# Substitutions in a nanobody against a DivIVA domain-containing protein

The target is a DivIVA domain-containing protein from Actinomycetes.

Target sequence: MSQYFQVGKVDLWNPSNRVAELFVRTSEAVAPLVGVPTGIGPMRADDYEIDLDVFVGFVDALVSQYRRSSHPILRSLLEGFLATALVLVDRADRDLPALRADAPLDPRDVSVGADGISPLGDAERLKQLAVAQARAMPR

Starting nanobody: QVQLQESGGGLVQPGGSLRLSCAASGFTSSIFVMRWYRQAPGEEREFVAFIKMLLGTTNYADSVKGRFTISRDNGKNTLYLQMNSLKPEDTAVYFCVAILDNRGESWGQGTQVTVSS

Folding the sequences together gives this model.
């Protein structure tokens, strides 16, 4: 039993029903933090249609909040959702301005800072988590 | 829109290395994916590697895995292809390609790589 997150005819992610529902409900729970719509439409025939421009704007605003916040619990609660959402944005071939600063060119540099660990709230940490999560996100 | 200029091609012996560069200019913020393709005389163009800009996600053709590395310059709009352990079958014109947010493509002029004894 699985559902699709789609942009038009393009499938981005095919999670189980339980995981899909959790992602959607989490998006609704965090949306008030940034005051914009999520861009995730209602489920129809086991699919969620994503309004890509709205969704990208929503995710970008949350990334900005994640990076600028001084609250470690807020960052921790957002992190898993954001890593998953970044995979969707990446699969839709879109970018996030809030993540662009200081991006390394070499994929080997992306996974490790000078001290070997990217801290909570850092853009590089979100990217590392997203890369790892993508392996468990079937299309 | 976006202009691409390749460089770094040349003649090299088997087992040698080359580093190709692709400088992007223009409206480079619209680039989502950068790719390398190659084409030998009389053959169809062949995918070599890509990198997605958001997460740095890479992929390689089976024929080059472990030998070639795609990367980009931090804070610059330059794409690289490090080619190691070169073989005669790697001889081709190498093209840099940018995939844009409107799904358009921008192609470079190509740079010749020749691997010969």
């Amino acid at each position: 039993m699985s559902q699709y997150f789609q942009v038009g005819k393009v499938d981005l992610w095919n999670p189980s029903n339980r995981v899909a529902e959790l992602f959607v409900r989490t998006s609704e729970a965090v949306a008030p933090l940034v005051g914009v719509p999520t861009g995730i439409g209602p489920m129809r025939a086991d699919d969620y249609e994503i309004d890509l421009d709205v969704f990208v704007g929503f995710v970008d605003a949350l990334v900005s909040q994640y990076r600028r916040s001084s609250h470690p619990i807020l960052r921790s609660l957002l992190e898993g959702f954001l890593a998953t959402a970044l995979v969707l944005v990446d699969r839709a071939d879109r970018d996030l301005p809030a993540l662009r600063a200081d991006a390394p060119l070499d994929p080997r540099d992306v996974s490790v800072g000078a001290d070997g660990i990217s801290p909570l709230g850092d853009a590089e940490r979100l990217k590392q988590l997203a890369v790892a999560q993508a392996r468990a996100m079937p299309r | 829109q976006v202009q691409l200029q390749e460089s770094g091609g040349g003649l090299v012996q088997p087992g040698g290395s080359l580093r190709l560069s692709c400088a992007a200019s223009g409206f480079t913020s619209s680039i989502f994916v950068m790719r390398w393709y190659r084409q030998a005389p009389g053959e169809e163009r062949e995918f070599v590697a890509f990198i997605k800009m958001l997460l740095g996600t890479t992929n390689y053709a089976d024929s080059v895995k472990g030998r070639f590395t795609i990367s980009r310059d931090n804070g610059k709009n330059t794409l690289y292809l490090q080619m190691n352990s070169l073989k005669p079958e790697d001889t081709a014109v190498y093209f840099c390609v940018a995939i844009l947010d409107n799904r358009g493509e921008s192609w470079g002029q190509g740079t010749q790589v020749t691997v010969s004894s």

All structures and binding effects here are computed, and would need experiments to confirm them.

## CDR2 and the neighbouring loops

The first mutant, L55Y in the nanobody's CDR2, is predicted to bind far worse than the starting design. L55 lies against the target's helical residues L86, D90, K127 and A130, whereas the tyrosine version cannot be placed reliably. A large, hydroxyl-tipped ring probably fits this spot poorly. The starting design remains the incumbent, the best design so far and the basis for the next mutant.

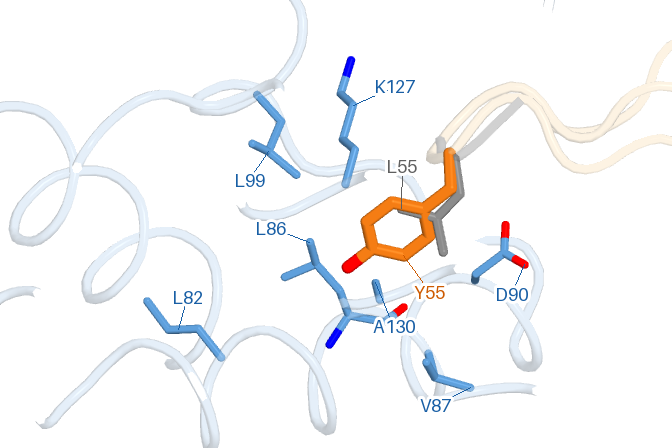
L55Y overlaid on the earlier pose, with the old side chain gray, the new one orange, and target residues including L86, D90, K127 and A130 blue. Only one of the repeated predictions is pictured each time, with dashes for its possible hydrogen bonds; the text follows the consensus of the predictions, so the two can differ.

S29Y+L54I, spanning CDR1 and CDR2, is expected to hurt badly. In the incumbent, S29 grazes target R100, and L54 nestles among target V89, D90, D95, L96 and L99. The mutant has no convincing binding arrangement. Tyrosine's bulk or isoleucine's branching near the backbone could be responsible, and the pair cannot tell us which.

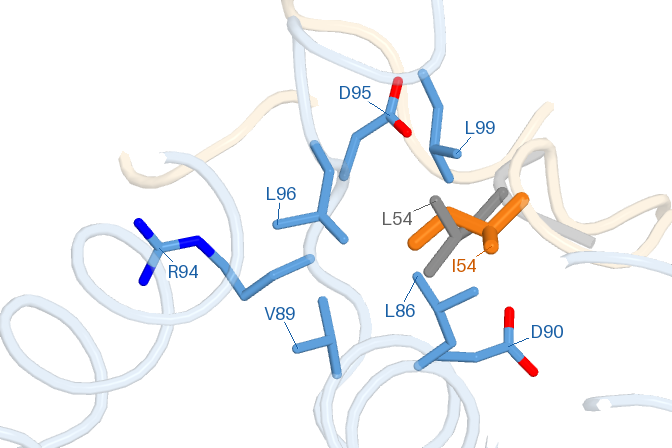
L54I among target residues including V89, D90, L96 and L99.

R103I, in CDR3, leaves predicted binding about the same and is not kept. The arginine only brushes target A92 and D93, and isoleucine makes no lasting contact, so there seems to be little to lose.

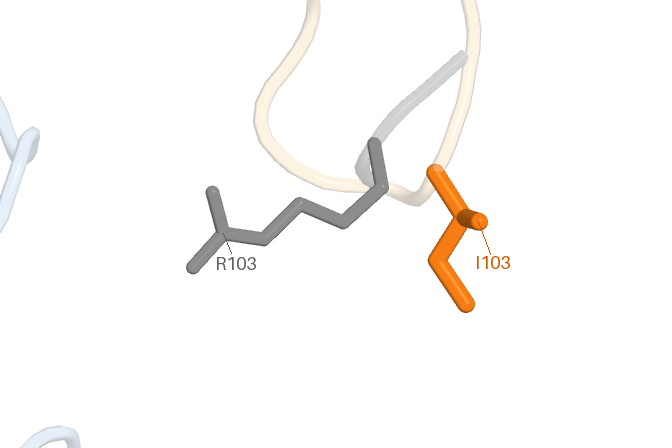
R103I, with the old binder overlaid on the new pose and no target residue near enough to draw.

With S29D, no real change in binding is expected. Where serine hardly reaches target R100, aspartate rests against it and forms a hydrogen bond involving the backbone. The cost of stripping water from a carboxylate may offset that gain. The incumbent keeps its serine.

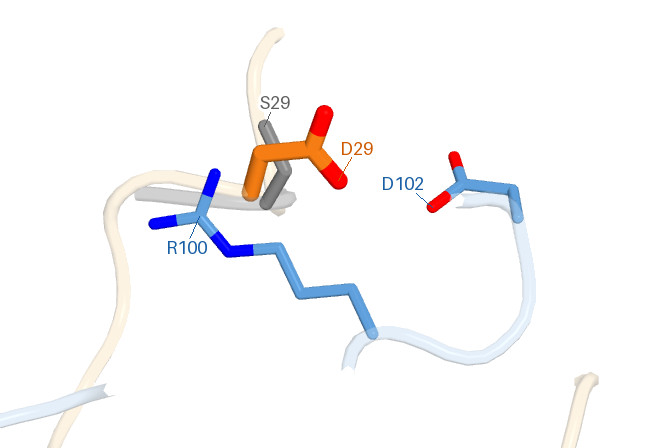
S29D near target R100 and D102, with the old binder overlaid on the new pose.

## Around the target's D93–L96 loop

V33I, in CDR1, is predicted to improve binding. One extra carbon turns a glancing touch on target D93 into packing, plausibly by filling a small gap. Elsewhere, nanobody D101 gains a salt bridge to target R100, which may also contribute. This mutant becomes the incumbent.

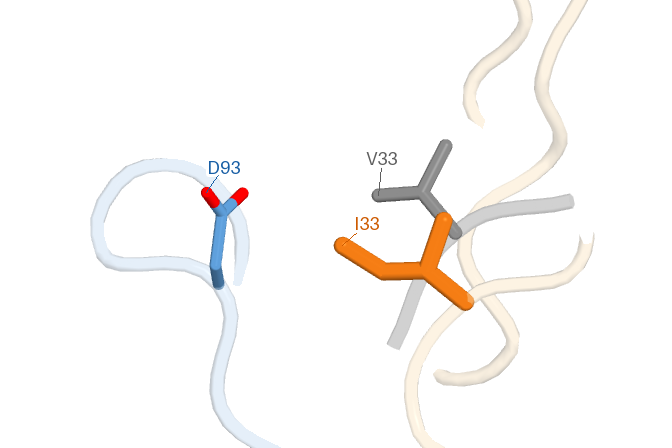
V33I beside target D93.

The L54M mutant is predicted to bind about as well as the incumbent. Methionine retains leucine's contacts with target V89, D90 and L96 and also reaches L99. A flexible hydrophobic chain appears acceptable here, but the added reach brings no evident benefit, and L54 stays.

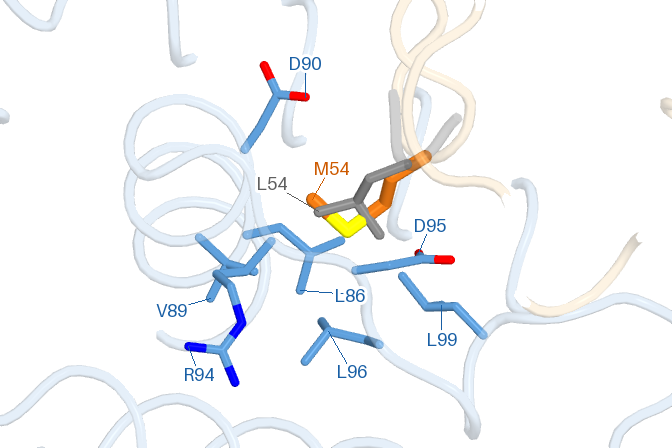
L54M with nearby target residues, including V89, D90, L96 and L99.

Back in CDR1, F32V is predicted to stabilize the complex. Phenylalanine spreads across target D93, R94 and D95, while valine meets only R94. The salt bridge from nanobody D101 to target R100 disappears, as does a close approach between the positive charges of nanobody R103 and target R94. Relief of that repulsion may help, or a smaller side chain may suit this charged loop, but the contacts do not settle it. V32 joins I33 in the incumbent.

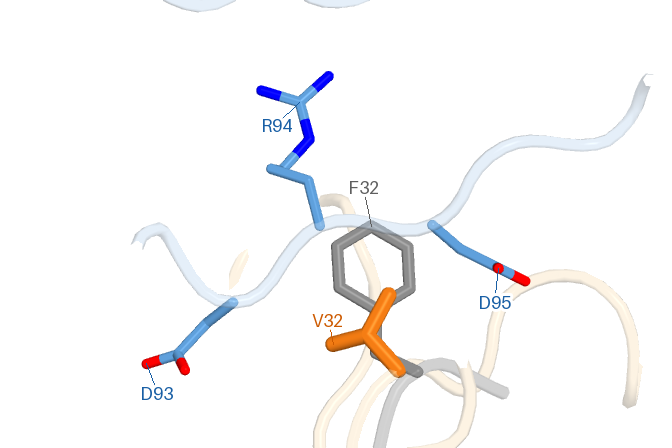
F32V facing target D93, R94 and D95.

## The target's helices and the charged residues beside them

L55H is predicted to diminish binding sharply. Leucine's packing against target L86, D90, K127 and A130 gives way to a complex that cannot be modelled with confidence. As with tyrosine, a flat, polar ring seems a poor substitute for an aliphatic chain. Even charged residues such as lysine offer nonpolar carbons for a leucine to lean on.

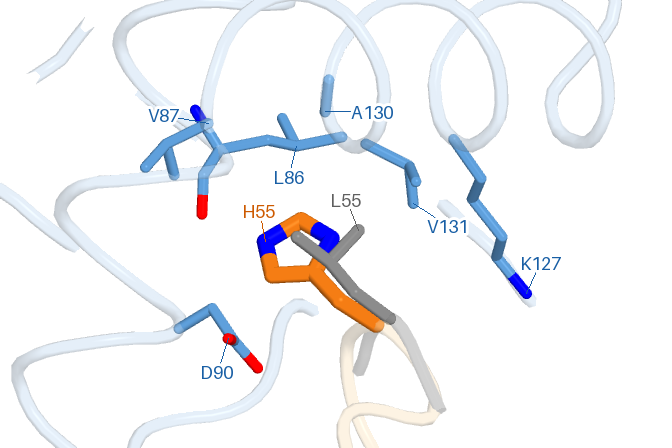
L55H superimposed on the earlier pose, near target L86, D90, K127 and A130.

S29M+L55K is also predicted to bind far worse. The incumbent's S29 skims target D95 and R100, and its L55 occupies the helical patch, but the mutant finds no dependable placement. Earlier results cast suspicion on position 55, although this pair alone cannot assign blame.

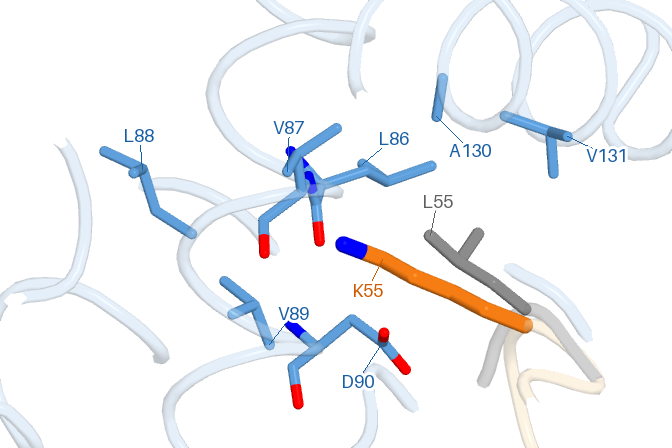
L55K laid onto the earlier pose, near target L86, V89, D90 and A130.

In CDR3, I99L+D101R is predicted to boost binding. Neither residue at nanobody position 99 holds a contact with the target. D101 has no steady partner in the incumbent either, whereas R101 forms a salt bridge with target D95, despite lying near the positive target R100. That bridge is the likeliest explanation, though an indirect effect of I99L cannot be excluded. Both substitutions are carried forward.

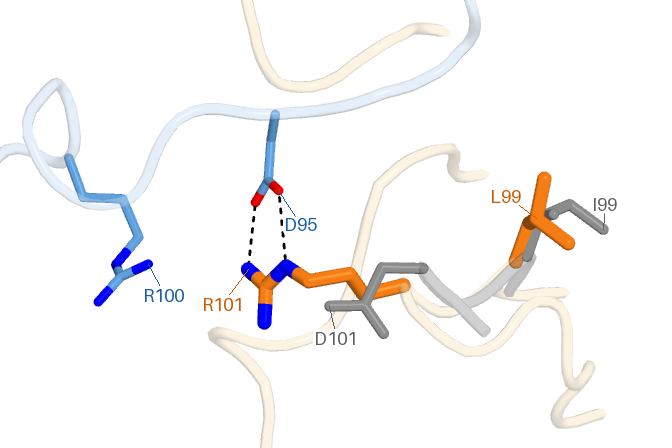
I99L+D101R, shown with target D95 and R100.

On its own, L55K is predicted to destabilize the complex severely. No reliable arrangement replaces leucine's fit against target L86, D90, K127 and A130, so this substitution does its damage without S29M. Lysine might seem a good partner for target D90, but partly burying a charge near target K127 probably costs more than it returns.

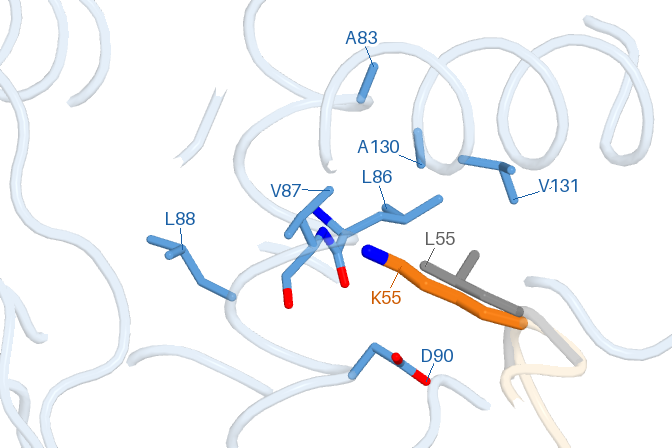
L55K overlaid on the earlier pose, near target A83, L86, D90 and A130.

K52N, also in CDR2, is predicted to impair binding greatly. K52 forms a salt bridge with target D93, lies against target D90 and hydrogen-bonds to its backbone. With asparagine, the nanobody's placement becomes uncertain. The shorter, neutral side chain cannot form the salt bridge and may fall short of the backbone too.

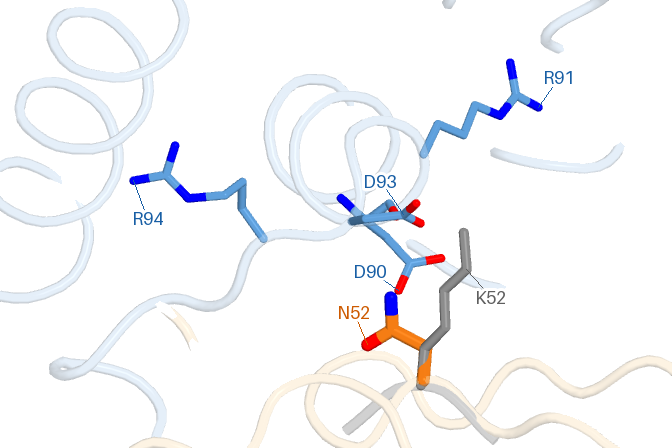
K52N superimposed on the earlier pose, beside target D90, R91, D93 and R94.

For L54F+R101T, the prediction is much worse binding. Phenylalanine keeps leucine's contacts with target V89, D90, D95 and L96 and adds L86 and L99, but nanobody L55 loses its hold on target L86. Threonine, meanwhile, reduces the salt bridge with target D95 to a faint touch. Crowding in CDR2, the lost charge pair or both could outweigh the new packing. The incumbent stands.

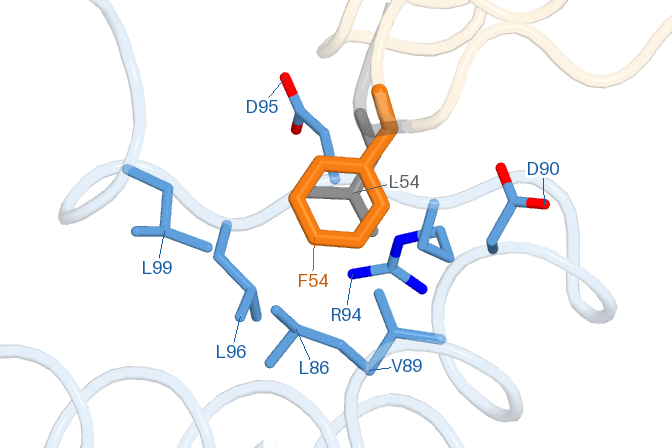
L54F among target residues including L86, V89, L96 and L99.

## CDR3 and CDR1 near target D95 and R100

G104T, in CDR3, is expected to help. Neither glycine nor threonine makes sustained contact with the target, but nanobody V32 now reaches target D95. Threonine allows less backbone freedom than glycine and may steady the loops, although the contacts cannot establish this. The incumbent takes on T104.

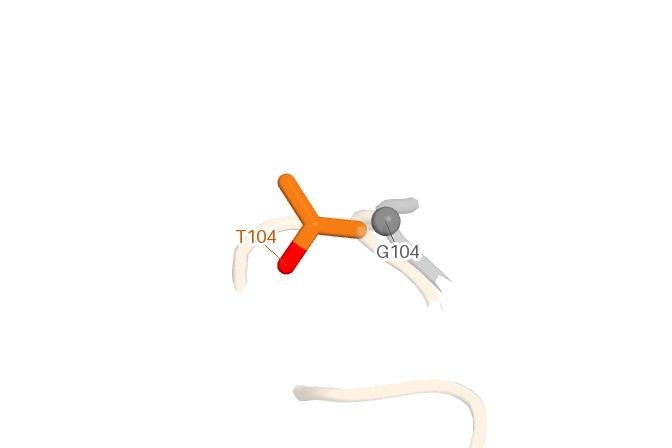
G104T, with no target residue close enough to draw.

S29W is predicted to diminish binding greatly. Serine by now sits against target R100, and tryptophan does too, but the contact between nanobody V32 and target D95 is lost. The large ring may push CDR1 out of position, which would fit the earlier tolerance of the smaller aspartate. S29 is retained.

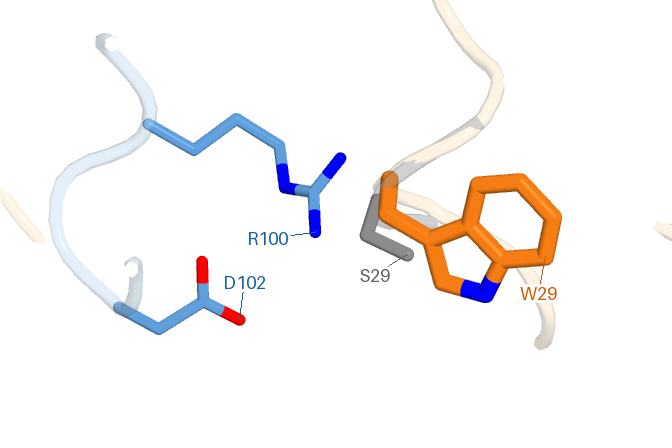
S29W beside target R100 and D102.

The R101Q mutant is predicted to bind worse. Glutamine only grazes target D95, where arginine forms a salt bridge, and nanobody V32 also loses touch with that aspartate. Since glutamine is fairly long and polar but uncharged, the result suggests that arginine's charge contributes. R101 stays.

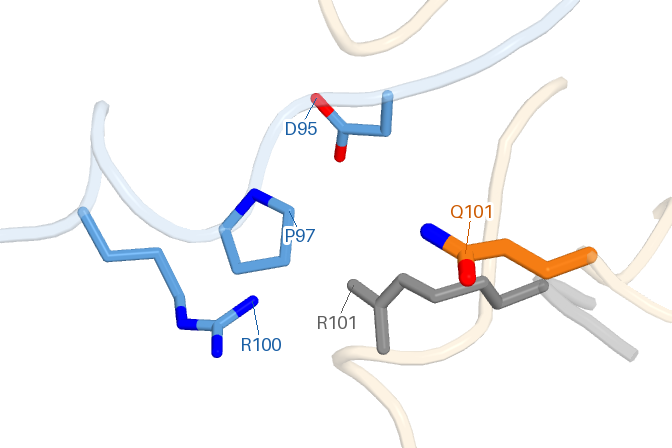
R101Q near target D95, P97 and R100.

## The interface as a whole

The best design carries F32V+V33I+I99L+D101R+G104T. It is predicted to bind far better than the starting nanobody, and its interface is modelled with confidence.

Final nanobody: QVQLQESGGGLVQPGGSLRLSCAASGFTSSIVIMRWYRQAPGEEREFVAFIKMLLGTTNYADSVKGRFTISRDNGKNTLYLQMNSLKPEDTAVYFCVALLRNRTESWGQGTQVTVSS

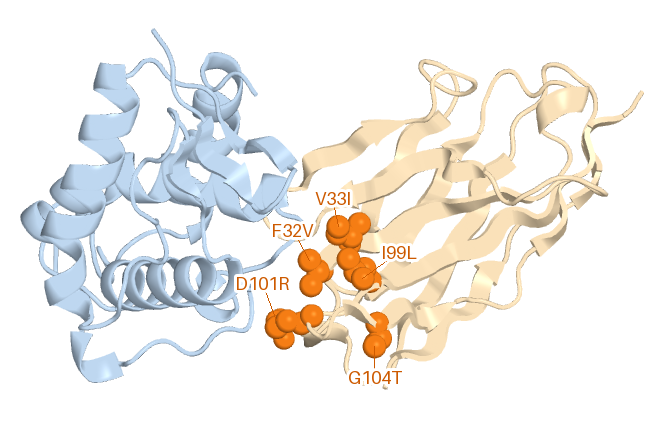
The final complex, with the target pale blue, the nanobody pale orange and the side chains that differ from the start as orange spheres.

The predictions favor an interface anchored by CDR2: lysine at 52 to engage target D90 and D93, leucine or methionine at 54 against target V89 and L96, and leucine at 55 between target L86 and A130. Nanobody T57 adds a hydrogen bond to target D90, though its importance is untested.

Along the target's D93–D95 stretch, they favor aliphatic side chains in CDR1, valine at 32 and isoleucine at 33, and an arginine at CDR3 position 101 to pair with target D95. Threonine at nanobody position 104 appears to help indirectly.

In the binder, they argue against polar rings or a positive charge at 55, a very bulky residue at 29, and shorter, neutral replacements at 52 or 101. Extra contact alone is a poor guide: L54M touches more of the target with no predicted gain, while F32V touches less and is expected to help.